# Mutating an antibody Fv against anti-sigma F factor antagonist

Target, anti-sigma F factor antagonist: MKIEFQKKSSALIVKIQGEIDHHCAAIIREKIEKEYQKSDTKNLVFDFEFVTFMDSSGIGMVIGRYKNVLAYGGKTAVVNANEKVSKIFQMAGMQKIIPQYQSVAEALQQMGGVKNAV

Starting Fv, with heavy (HC) and light (LC) chains each numbered sequentially: VH: QVQLVQSGAEVKKPGSSVKVSCKASGGSIRDLIISWVRQAPGQGLEWMGWINIYAGLLNYAQKFQGRVIITADESSNTAYMELNSLKSEDTAVYYCAKEVLIFDDDDDPHYFSVIGIWGQGTMVTVSS VL: DIVLTQTPLSLPVSLGDQASISCRSSQSLLQGNFGTYLHWYLQKPGQSPKLLIYKVSNRASGVPDRFSGSGSGTDFTLKISRVEAEDLGVYFCSQSLPSSPDTFGAGTKLELK

This is the structural model for those sequences.
């Protein structure tokens, strides 16, 4: 499991490679919390392009970061999730609180304002 | 403690539209998930859709897709539901409701949401 | 859509009676390790619905302990140990499985004999 950080447009982009399970969820949480505080960003984007597997511990890790970001007035998004990862997100009800996009660029564009539904 | 206050009763002709407002107090509507549910006279409850303004997320029930528009205005702290092409069977009390988010007590929590706090309802009557 | 069937549709009682209301789902409401997504609401005459029980058996804030919920899979029960006048109204079960639209039972009217 590898984790990389990039700051862009007041968002912290977190790129994770490999499996997100109960063995690494706490490590990922701690690294994100440190980098989020350090980077002075508001928003958080999970880039799951190279995430091959996620279980309920991984879902909890994402939800926990969502709560923290929300407390600071920021937004959280997920990009590039494969069909398997997207399914577990849906089963956990994440689609009500965390949007999914097809790219980092799309996520950053959408995080720039309030949207009306049509 | 969040409260939801809805606009007053309306009488509409078939084919027209109605826009019901739902004003939040005791909290910012930006932080809420607002669901819309209707109840025809003497009937059960029917979910119409929800909006999460903060996350930019929206979902409509398939039955109302194409006829319902759910929006919100952060500056007035108000959500709206507009129902178009009204028919007599759309006569109902229309409710907005806040979902309650419940997280377990863990650093990496699970969560769920459930419709918990309801507005007082808005009667919409569609008649010729 | 997931169908919830409530029985009975009308339940005449005397104050102090025990009451039992059934809700049956057209499919399991268990979502893996996330729990069972069956809830109960009470709508008193002239009022909006209020959340009573969530996830089968959890009482919402301020709900008296004479209300209890039980069940699993597709079969669920709401019990009131001693009916009080403030308990009269229509009880709805509801499901909120994340992958499905929310649906409600037709309701059970708890009324005086």
């Amino acid at each position: 499991m590898k984790i990389e950080f990039q700051k862009k447009s007041s968002a912290l982009i977190v790129k994770i490679q490999g499996e997100i399970d109960h063995h690494c969820a706490a490590i990922i949480r701690e690294k994100i919390e440190k980098e989020y505080q350090k980077s002075d960003t508001k928003n958080l984007v999970f880039d799951f392009e190279f995430v091959t597997f996620m279980d309920s511990s991984g879902i909890g890790m994402v939800i926990g970061r969502y709560k923290n970001v929300l407390a600071y007035g920021g937004k959280t998004a997920v990009v590039n999730a494969n069909e398997k990862v997207s399914k577990i997100f849906q089963m956990a009800g994440m689609q009500k609180i965390i949007p999914q996009y097809q790219s980092v660029a799309e996520a950053l564009q959408q995080m720039g304002g309030v949207k009306n539904a049509v | 403690q969040v409260q939801l206050v809805q606009s007053g009763a309306e009488v509409k002709k078939p084919g027209s539209s109605v826009k019901v407002s739902c004003k939040a107090s005791g909290g910012s509507i930006r932080d809420l998930i607002i669901s819309w549910v209707r109840q025809a006279p003497g009937q059960g409850l029917e979910w119409m859709g929800w909006i999460n303004i903060y996350a930019g997320l929206l979902n409509y029930a398939q039955k109302f897709q194409g006829r319902v528009i759910i929006t919100a205005d952060e500056s007035s702290n108000t959500a709206y539901m507009e129902l178009n092409s009204l028919k007599s069977e759309d006569t109902a009390v229309y409710y907005c409701a806040k979902e309650v988010l419940i997280f377990d007590d863990d650093d990496d929590p699970h969560y769920f949401s459930v419709i918990g706090i309801w507005g007082q309802g808005t009667m919409v009557t569609v008649s010729s | 859509d997931i169908v919830l069937t409530q029985t009975p549709l009308s339940l005449p009682v005397s104050l102090g009676d025990q009451a039992s209301i059934s809700c049956r789902s057209s499919q399991s409401l268990l979502q893996g390790n996330f729990g069972t997504y069956l809830h109960w609401y009470l709508q008193k005459p002239g009022q909006s619905p209020k959340l009573l029980i969530y996830k089968v058996s959890n009482r919402a804030s301020g709900v008296p302990d004479r209300f209890s919920g039980s069940g699993s899979g597709t079969d669920f029960t709401l019990k009131i140990s001693r009916v009080e006048a403030e308990d009269l109204g229509v009880y709805f079960c509801s499901q909120s499985l994340p992958s499905s639209p929310d649906t409600f039972g037709a309701g059970t009217k708890l009324e005086l004999k």

Every structure and ranking here is a computed prediction, not a laboratory measurement.

## 1. HC L57I, Y111F and S113G

In the starting design, our first parent, HC Leu57 packs against the target's Lys96, Ile97 and Pro99 (residues without HC or LC always belong to the target). HC Tyr111 touches Ile63 and Ile97 and hydrogen-bonds to the Gly93 backbone, while HC Ser113 grazes Lys96.

The variant ranks lower. HC Ile57 only brushes Gln95, HC Phe111 lacks the hydrogen bond, and HC Gly113 has no steady contact. Isoleucine branches closer to the backbone than leucine and may fit poorly, though any of the mutations could contribute.

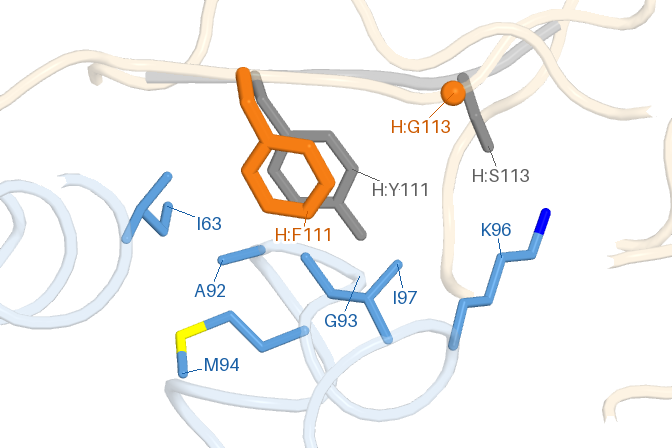
HC Y111F and S113G near Ile63, Gly93, Lys96 and Ile97, with old side chains gray, new ones orange and target residues blue. These views use one predicted model apiece and draw its polar contacts as dashes; the text counts only contacts that most of the models share.

## 2. HC Y54D and Y111D, LC S99G

HC Tyr54 rests on Leu70 and hydrogen-bonds to the backbone from Gly73 to Lys75. HC Tyr111 lies against Ile63 and Ile97, and LC Ser99 touches Gln90.

This variant ranks far lower, and no reliable binding arrangement emerges. Replacing two aromatic rings with short, charged side chains probably removes too much nonpolar packing.

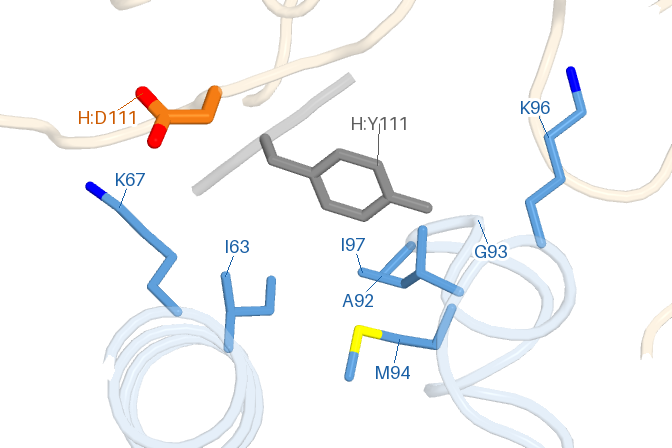
HC Y111D, overlaid on the parent's pose, near Ile63, Gly93 and Ile97.

## 3. HC N52S and P109G

HC Asn52 hydrogen-bonds to the Lys96 backbone, and HC Pro109 sits against Ile63 and Gly64.

The pair ranks much lower. HC Ser52 preserves the bond, but HC Gly109 hardly reaches the target and the Fv shifts. Proline likely supplies both packing surface and loop rigidity that glycine cannot.

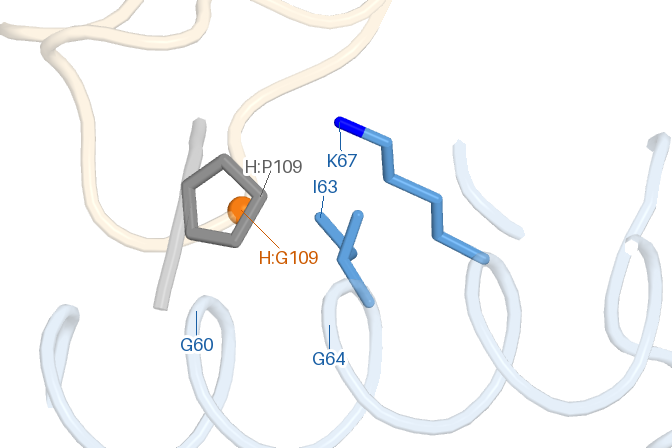
HC P109G beside Gly60, Ile63 and Gly64.

## 4. HC R30E and LC S99T

HC Arg30 skims Gly73 and Lys75, while LC Ser99 contacts Gln90.

Together the mutations rank higher, and this variant becomes the parent. LC Thr99 touches Met91 as well as Gln90, plausibly thanks to its extra methyl group. HC Glu30 only grazes Leu70, but removing a positive charge near Lys75 may also help.

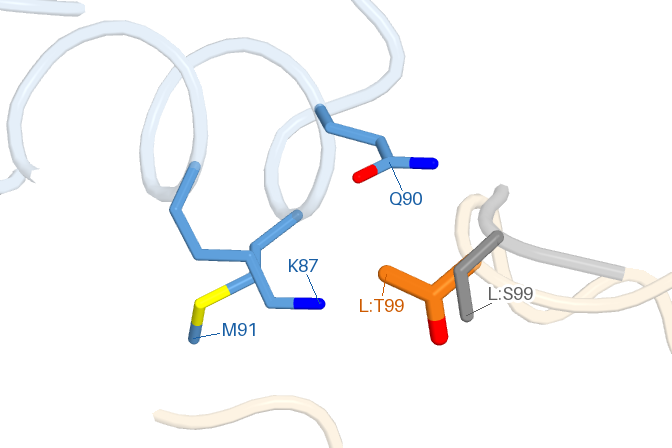
LC S99T near Gln90 and Met91.

## 5. HC E30R and Y111P

HC Glu30 lies at the edge of Leu70. HC Tyr111 packs on Ile63 and Ile97 and bonds to the Gly93 backbone.

The result ranks lower. HC Arg30 hydrogen-bonds to Gln110 but brings its positive charge close to Lys75. HC Pro111 touches Ile63 and Met94, giving up Gly93 and Ile97, and the pose moves. Both repulsion and the missing aromatic ring could be responsible.

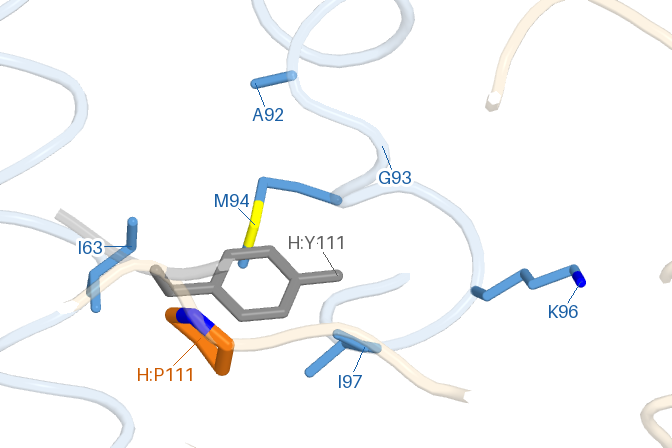
HC Y111P near Ile63, Gly93, Met94 and Ile97.

## 6. HC Y54E and LC Y37V

HC Tyr54 covers Leu70 and Lys75 and bonds to the backbone of Gly73 and Gly74. LC Tyr37 has no steady target contact.

This combination ranks below the parent. HC Glu54 retains only Leu70, suggesting that an acid cannot replace tyrosine's ring and hydroxyl, even near a lysine. LC Val37 stays clear of the target, but nearby LC Phe34 loses Met91.

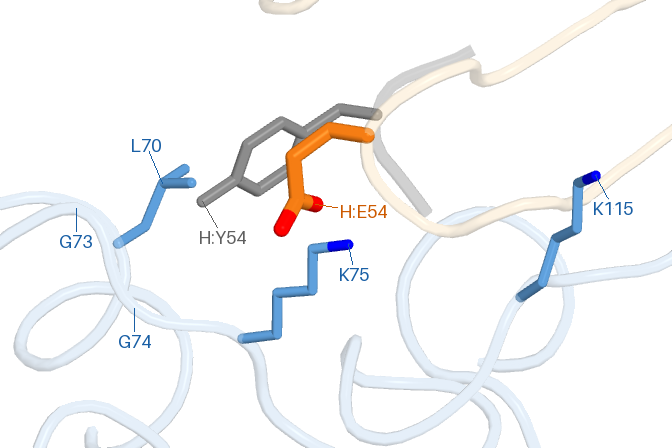
HC Y54E near Leu70, Gly73, Gly74 and Lys75.

## 7. HC D107P and Y111F

HC Asp107 touches Arg29, and its backbone hydrogen-bonds to Arg65. HC Tyr111 still contacts Ile63, Gly93 and Ile97.

The variant ranks higher, so both mutations carry forward. HC Phe111 keeps Ile63 and Ile97, adds Tyr66 and Lys67, and forms a backbone-to-backbone hydrogen bond with Ala92. HC Ser113 now bonds to Lys96. HC Pro107 has no steady contact but may stiffen the loop. HC Y111F also appeared in the lower-ranked variant 1, so accompanying mutations matter.

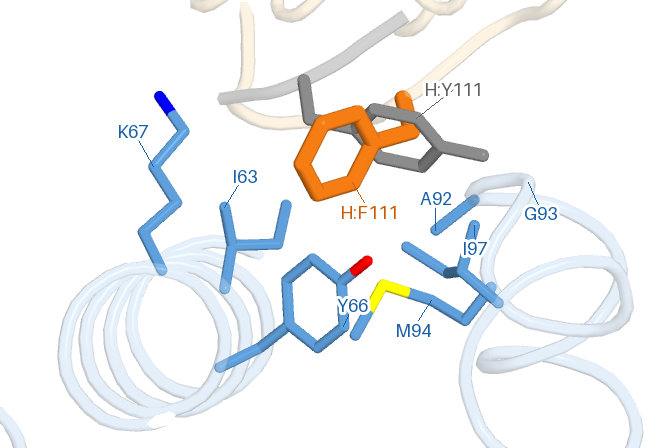
HC Y111F among Ile63, Tyr66, Lys67, Ala92 and Ile97.

## 8. HC L57F and F103L, LC F34L

HC Leu57 packs on Lys96, Ile97 and Pro99, HC Phe103 on Ile63 and Lys67, and LC Phe34 on Met91 and Ala92.

These changes rank far lower. Although HC Phe57 adds Ile98, HC Leu103 loses Ile63 and LC Leu34 loses Met91. Leucine is hydrophobic too, but seems too small to cover what the two rings did.

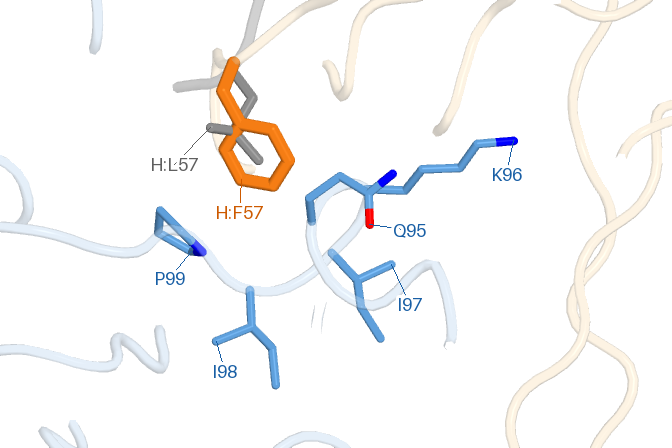
HC L57F beside Lys96, Ile97, Ile98 and Pro99.

## 9. HC L57K and F111L

HC Leu57 again starts on Lys96, Ile97 and Pro99. HC Phe111 contacts Ile63, Tyr66, Lys67, Ala92 and Ile97.

The variant ranks lower. HC Lys57 merely brushes Gln95, perhaps because its charge suits neither the nonpolar patch nor Lys96. HC Leu111 keeps much of the packing, but the Fv shifts and HC Tyr54 loses its bonds to Gly73 and Gly74.

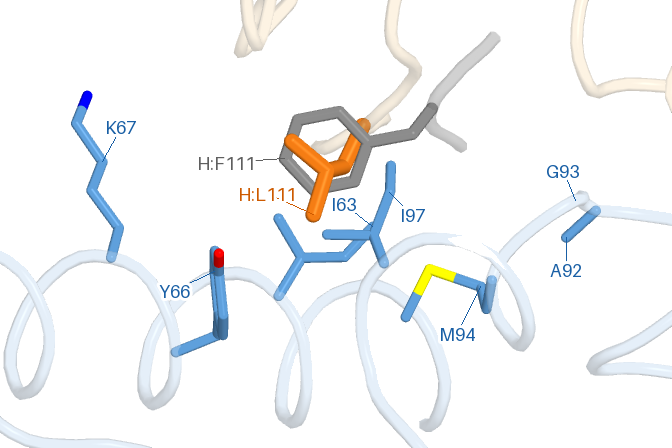
HC F111L near Ile63, Tyr66, Met94 and Ile97.

## 10. LC Y37R and T99G

LC Tyr37 lightly touches Met91, and LC Thr99 packs against Gln90.

Here the design ranks far lower. LC Arg37 finds no steady partner. In a shifted pose, LC Gly99 trades its packing for a backbone bond to Gln95, while LC Pro98 loses its own. Glycine may leave this loop too flexible, though the arginine could share the blame.

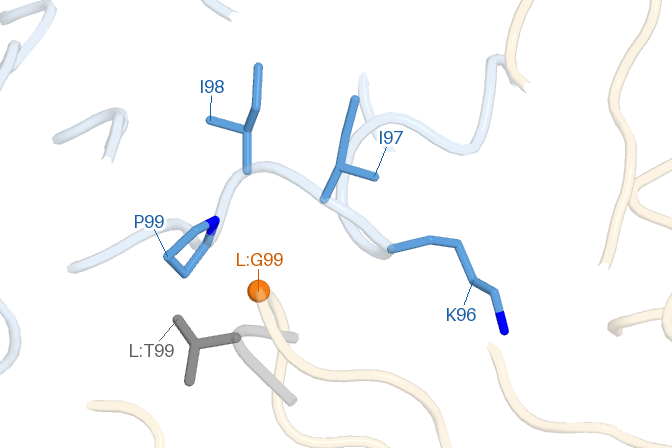
LC T99G, with the parent overlaid on the new pose, near Lys96, Ile97, Ile98 and Pro99.

## 11. HC I33E, H110I and F111R

HC Ile33 grazes Lys96 and Ile97, HC His110 touches Ala92, and HC Phe111 packs on residues including Ile63 and Ile97.

The triple mutant ranks much lower, with no dependable pose. Placing two charges beside the nonpolar Ile97 is a likely cause, and HC Ile110 cannot be judged separately.

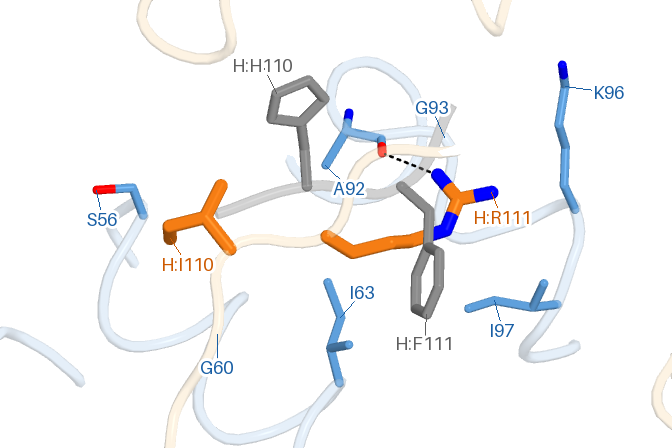
HC F111R and H110I near Ser56, Ile63, Ala92 and Ile97.

## 12. HC H110L, LC N33D and S96G

HC His110 rests on Ala92. Neither LC Asn33 nor LC Ser96 makes steady contact.

This variant ranks higher and takes over as the parent. HC Leu110 packs on Ser56 and Ile59, LC Asp33 hydrogen-bonds to Ser56, and LC Gly96 stays off the target. HC Phe111 also gains Gly93 and Met94. Pairing nonpolar packing with a polar partner for Ser56 probably helps, although no single mutation can be credited.

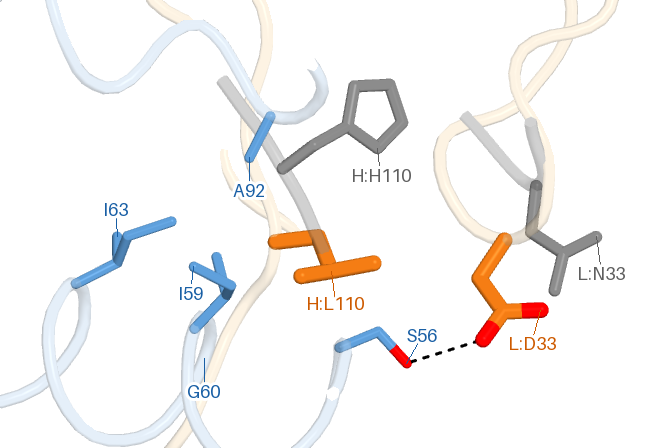
HC H110L and LC N33D near Ser56, Ile59 and Ala92.

## 13. HC S28T and L32F

Neither HC Ser28 nor HC Leu32 steadily touches the target.

The ranking is essentially unchanged, and the parent stays. The replacements make no steady contacts either, so their added bulk apparently goes unused.

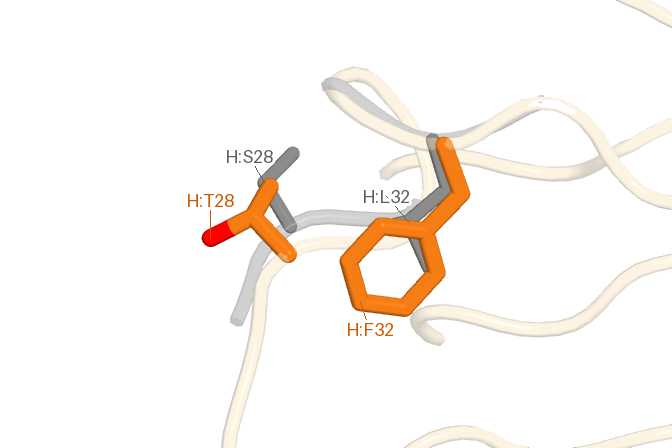
HC S28T and L32F, with no target residue close enough to draw.

## 14. HC I51E, F103Y and F111K

HC Ile51 skims Ala117, HC Phe103 contacts Ile63 and Lys67, and HC Phe111 covers Ile63, Gly93, Met94 and Ile97.

The set ranks lower. HC Tyr103 preserves both contacts, but HC Glu51 has none and HC Lys111 keeps only Ile63 and Ile97. HC Tyr54 also loses its bonds to Gly73 and Gly74. A flexible, charged lysine probably fills the nonpolar site less well than a ring.

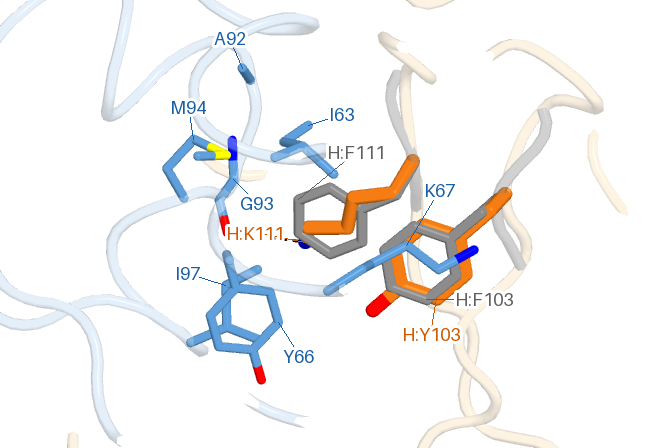
HC F111K and F103Y near Ile63, Lys67, Met94 and Ile97.

## 15. HC L110D and F111Y, LC A60F

HC Leu110 packs on Ser56 and Ile59, and HC Phe111 on Ile63, Gly93, Met94 and Ile97. LC Ala60 has no steady contact.

Compared with the parent, this ranks lower. HC Tyr111 keeps most of the packing and bonds to the Gly93 backbone, while LC Phe60 remains away from the target. HC Asp110 loses both contacts, making it the likeliest cause, and HC Ser113 releases Lys96.

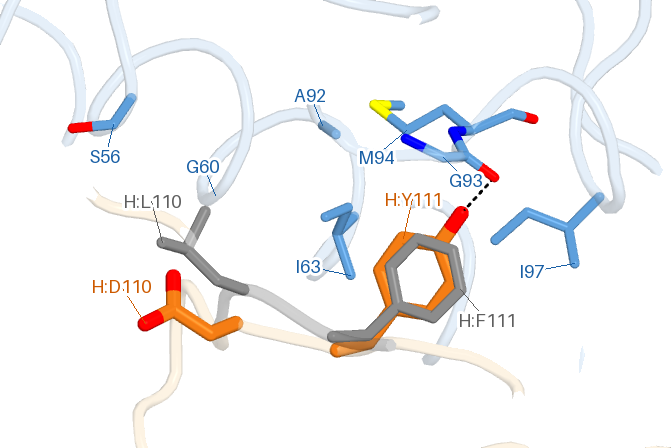
HC F111Y and L110D near Ser56, Ile63, Gly93 and Ile97.

## 16. HC S28T and LC Y37K

HC Ser28 lies off the interface, and LC Tyr37 just reaches Met91.

The variant ranks about level with the parent and is not adopted. Neither new residue contacts the target steadily, and small losses at Gly74 and Met91 seem tolerated. LC Tyr37 therefore looks dispensable, hinting that other mutations weighed on variants 6 and 10.

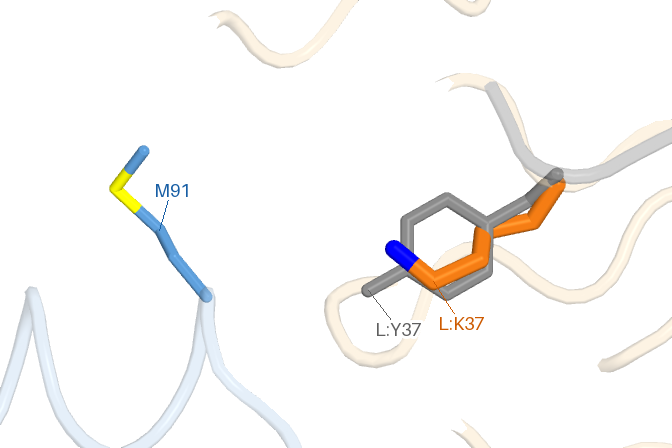
LC Y37K near Met91.

## 17. HC L57D and D108G, LC F34I

HC Leu57 packs on Lys96, Ile97 and Pro99. HC Asp108 forms salt bridges with Arg29 and Arg65, and LC Phe34 spans Ser56, Ile59, Ile88, Met91 and Ala92.

This variant ranks far lower. HC Asp57 keeps only Lys96, HC Gly108 barely meets Ser56, and LC Ile34 retains just Ala92. New salt bridges to Lys75 apparently cannot offset weakening three anchors at once.

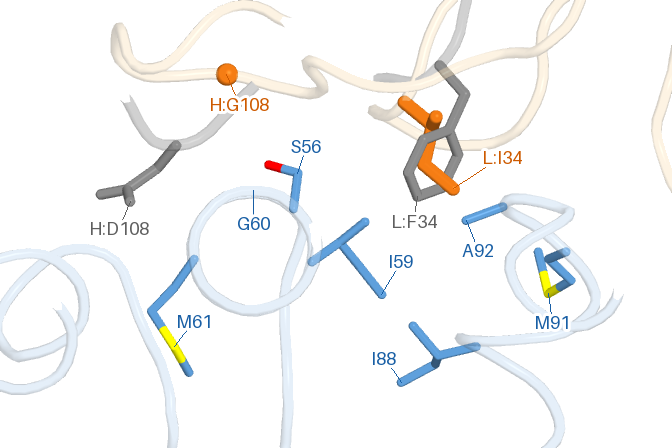
LC F34I and HC D108G near Ser56, Ile59, Gly60, Ile88, Met91 and Ala92.

## The best design

Variant 12 is the best overall, ranking far higher than the start with a confidently predicted interface. It carries HC R30E, D107P, H110L and Y111F, plus LC N33D, S96G and S99T.

Final sequence: VH: QVQLVQSGAEVKKPGSSVKVSCKASGGSIEDLIISWVRQAPGQGLEWMGWINIYAGLLNYAQKFQGRVIITADESSNTAYMELNSLKSEDTAVYYCAKEVLIFDDDPDPLFFSVIGIWGQGTMVTVSS VL: DIVLTQTPLSLPVSLGDQASISCRSSQSLLQGDFGTYLHWYLQKPGQSPKLLIYKVSNRASGVPDRFSGSGSGTDFTLKISRVEAEDLGVYFCSQGLPTSPDTFGAGTKLELK

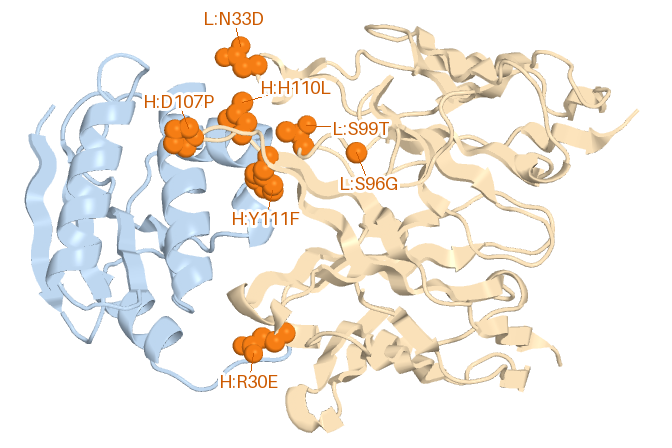
The final complex, with the target pale blue, the Fv pale orange and side chains that differ from the start as orange spheres.

## What this target wants

Because mutations came in groups, preferences at single positions are inferences. The predictions favor a nonpolar core on the target's helices: an aromatic ring at HC 111, preferably phenylalanine, against Ile63, Met94 and Ile97, with HC Phe103 and Pro109 also on Ile63. HC Leu110 and LC Phe34 cover Ile59, and LC Thr99 meets Gln90 and Met91. Alongside, HC Leu57 fits Ile97 and Pro99, while HC Tyr54 combines packing on Leu70 with backbone hydrogen bonds.

Around that core, the predictions favor acids facing basic residues: HC Asp108 with Arg29 and Arg65, HC Glu99 with Lys96, and HC Glu30 with Lys115 in the final model. LC Asp33 provides a hydrogen bond to Ser56.

They argue against charges at HC 54, 57, 110 and 111, smaller side chains at HC 103 and LC 34, and glycine at HC 108, HC 109 or LC 99. Even hydrophobic replacements for HC Leu57 appear only in lower-ranked variants, so shape is expected to matter as well as chemistry.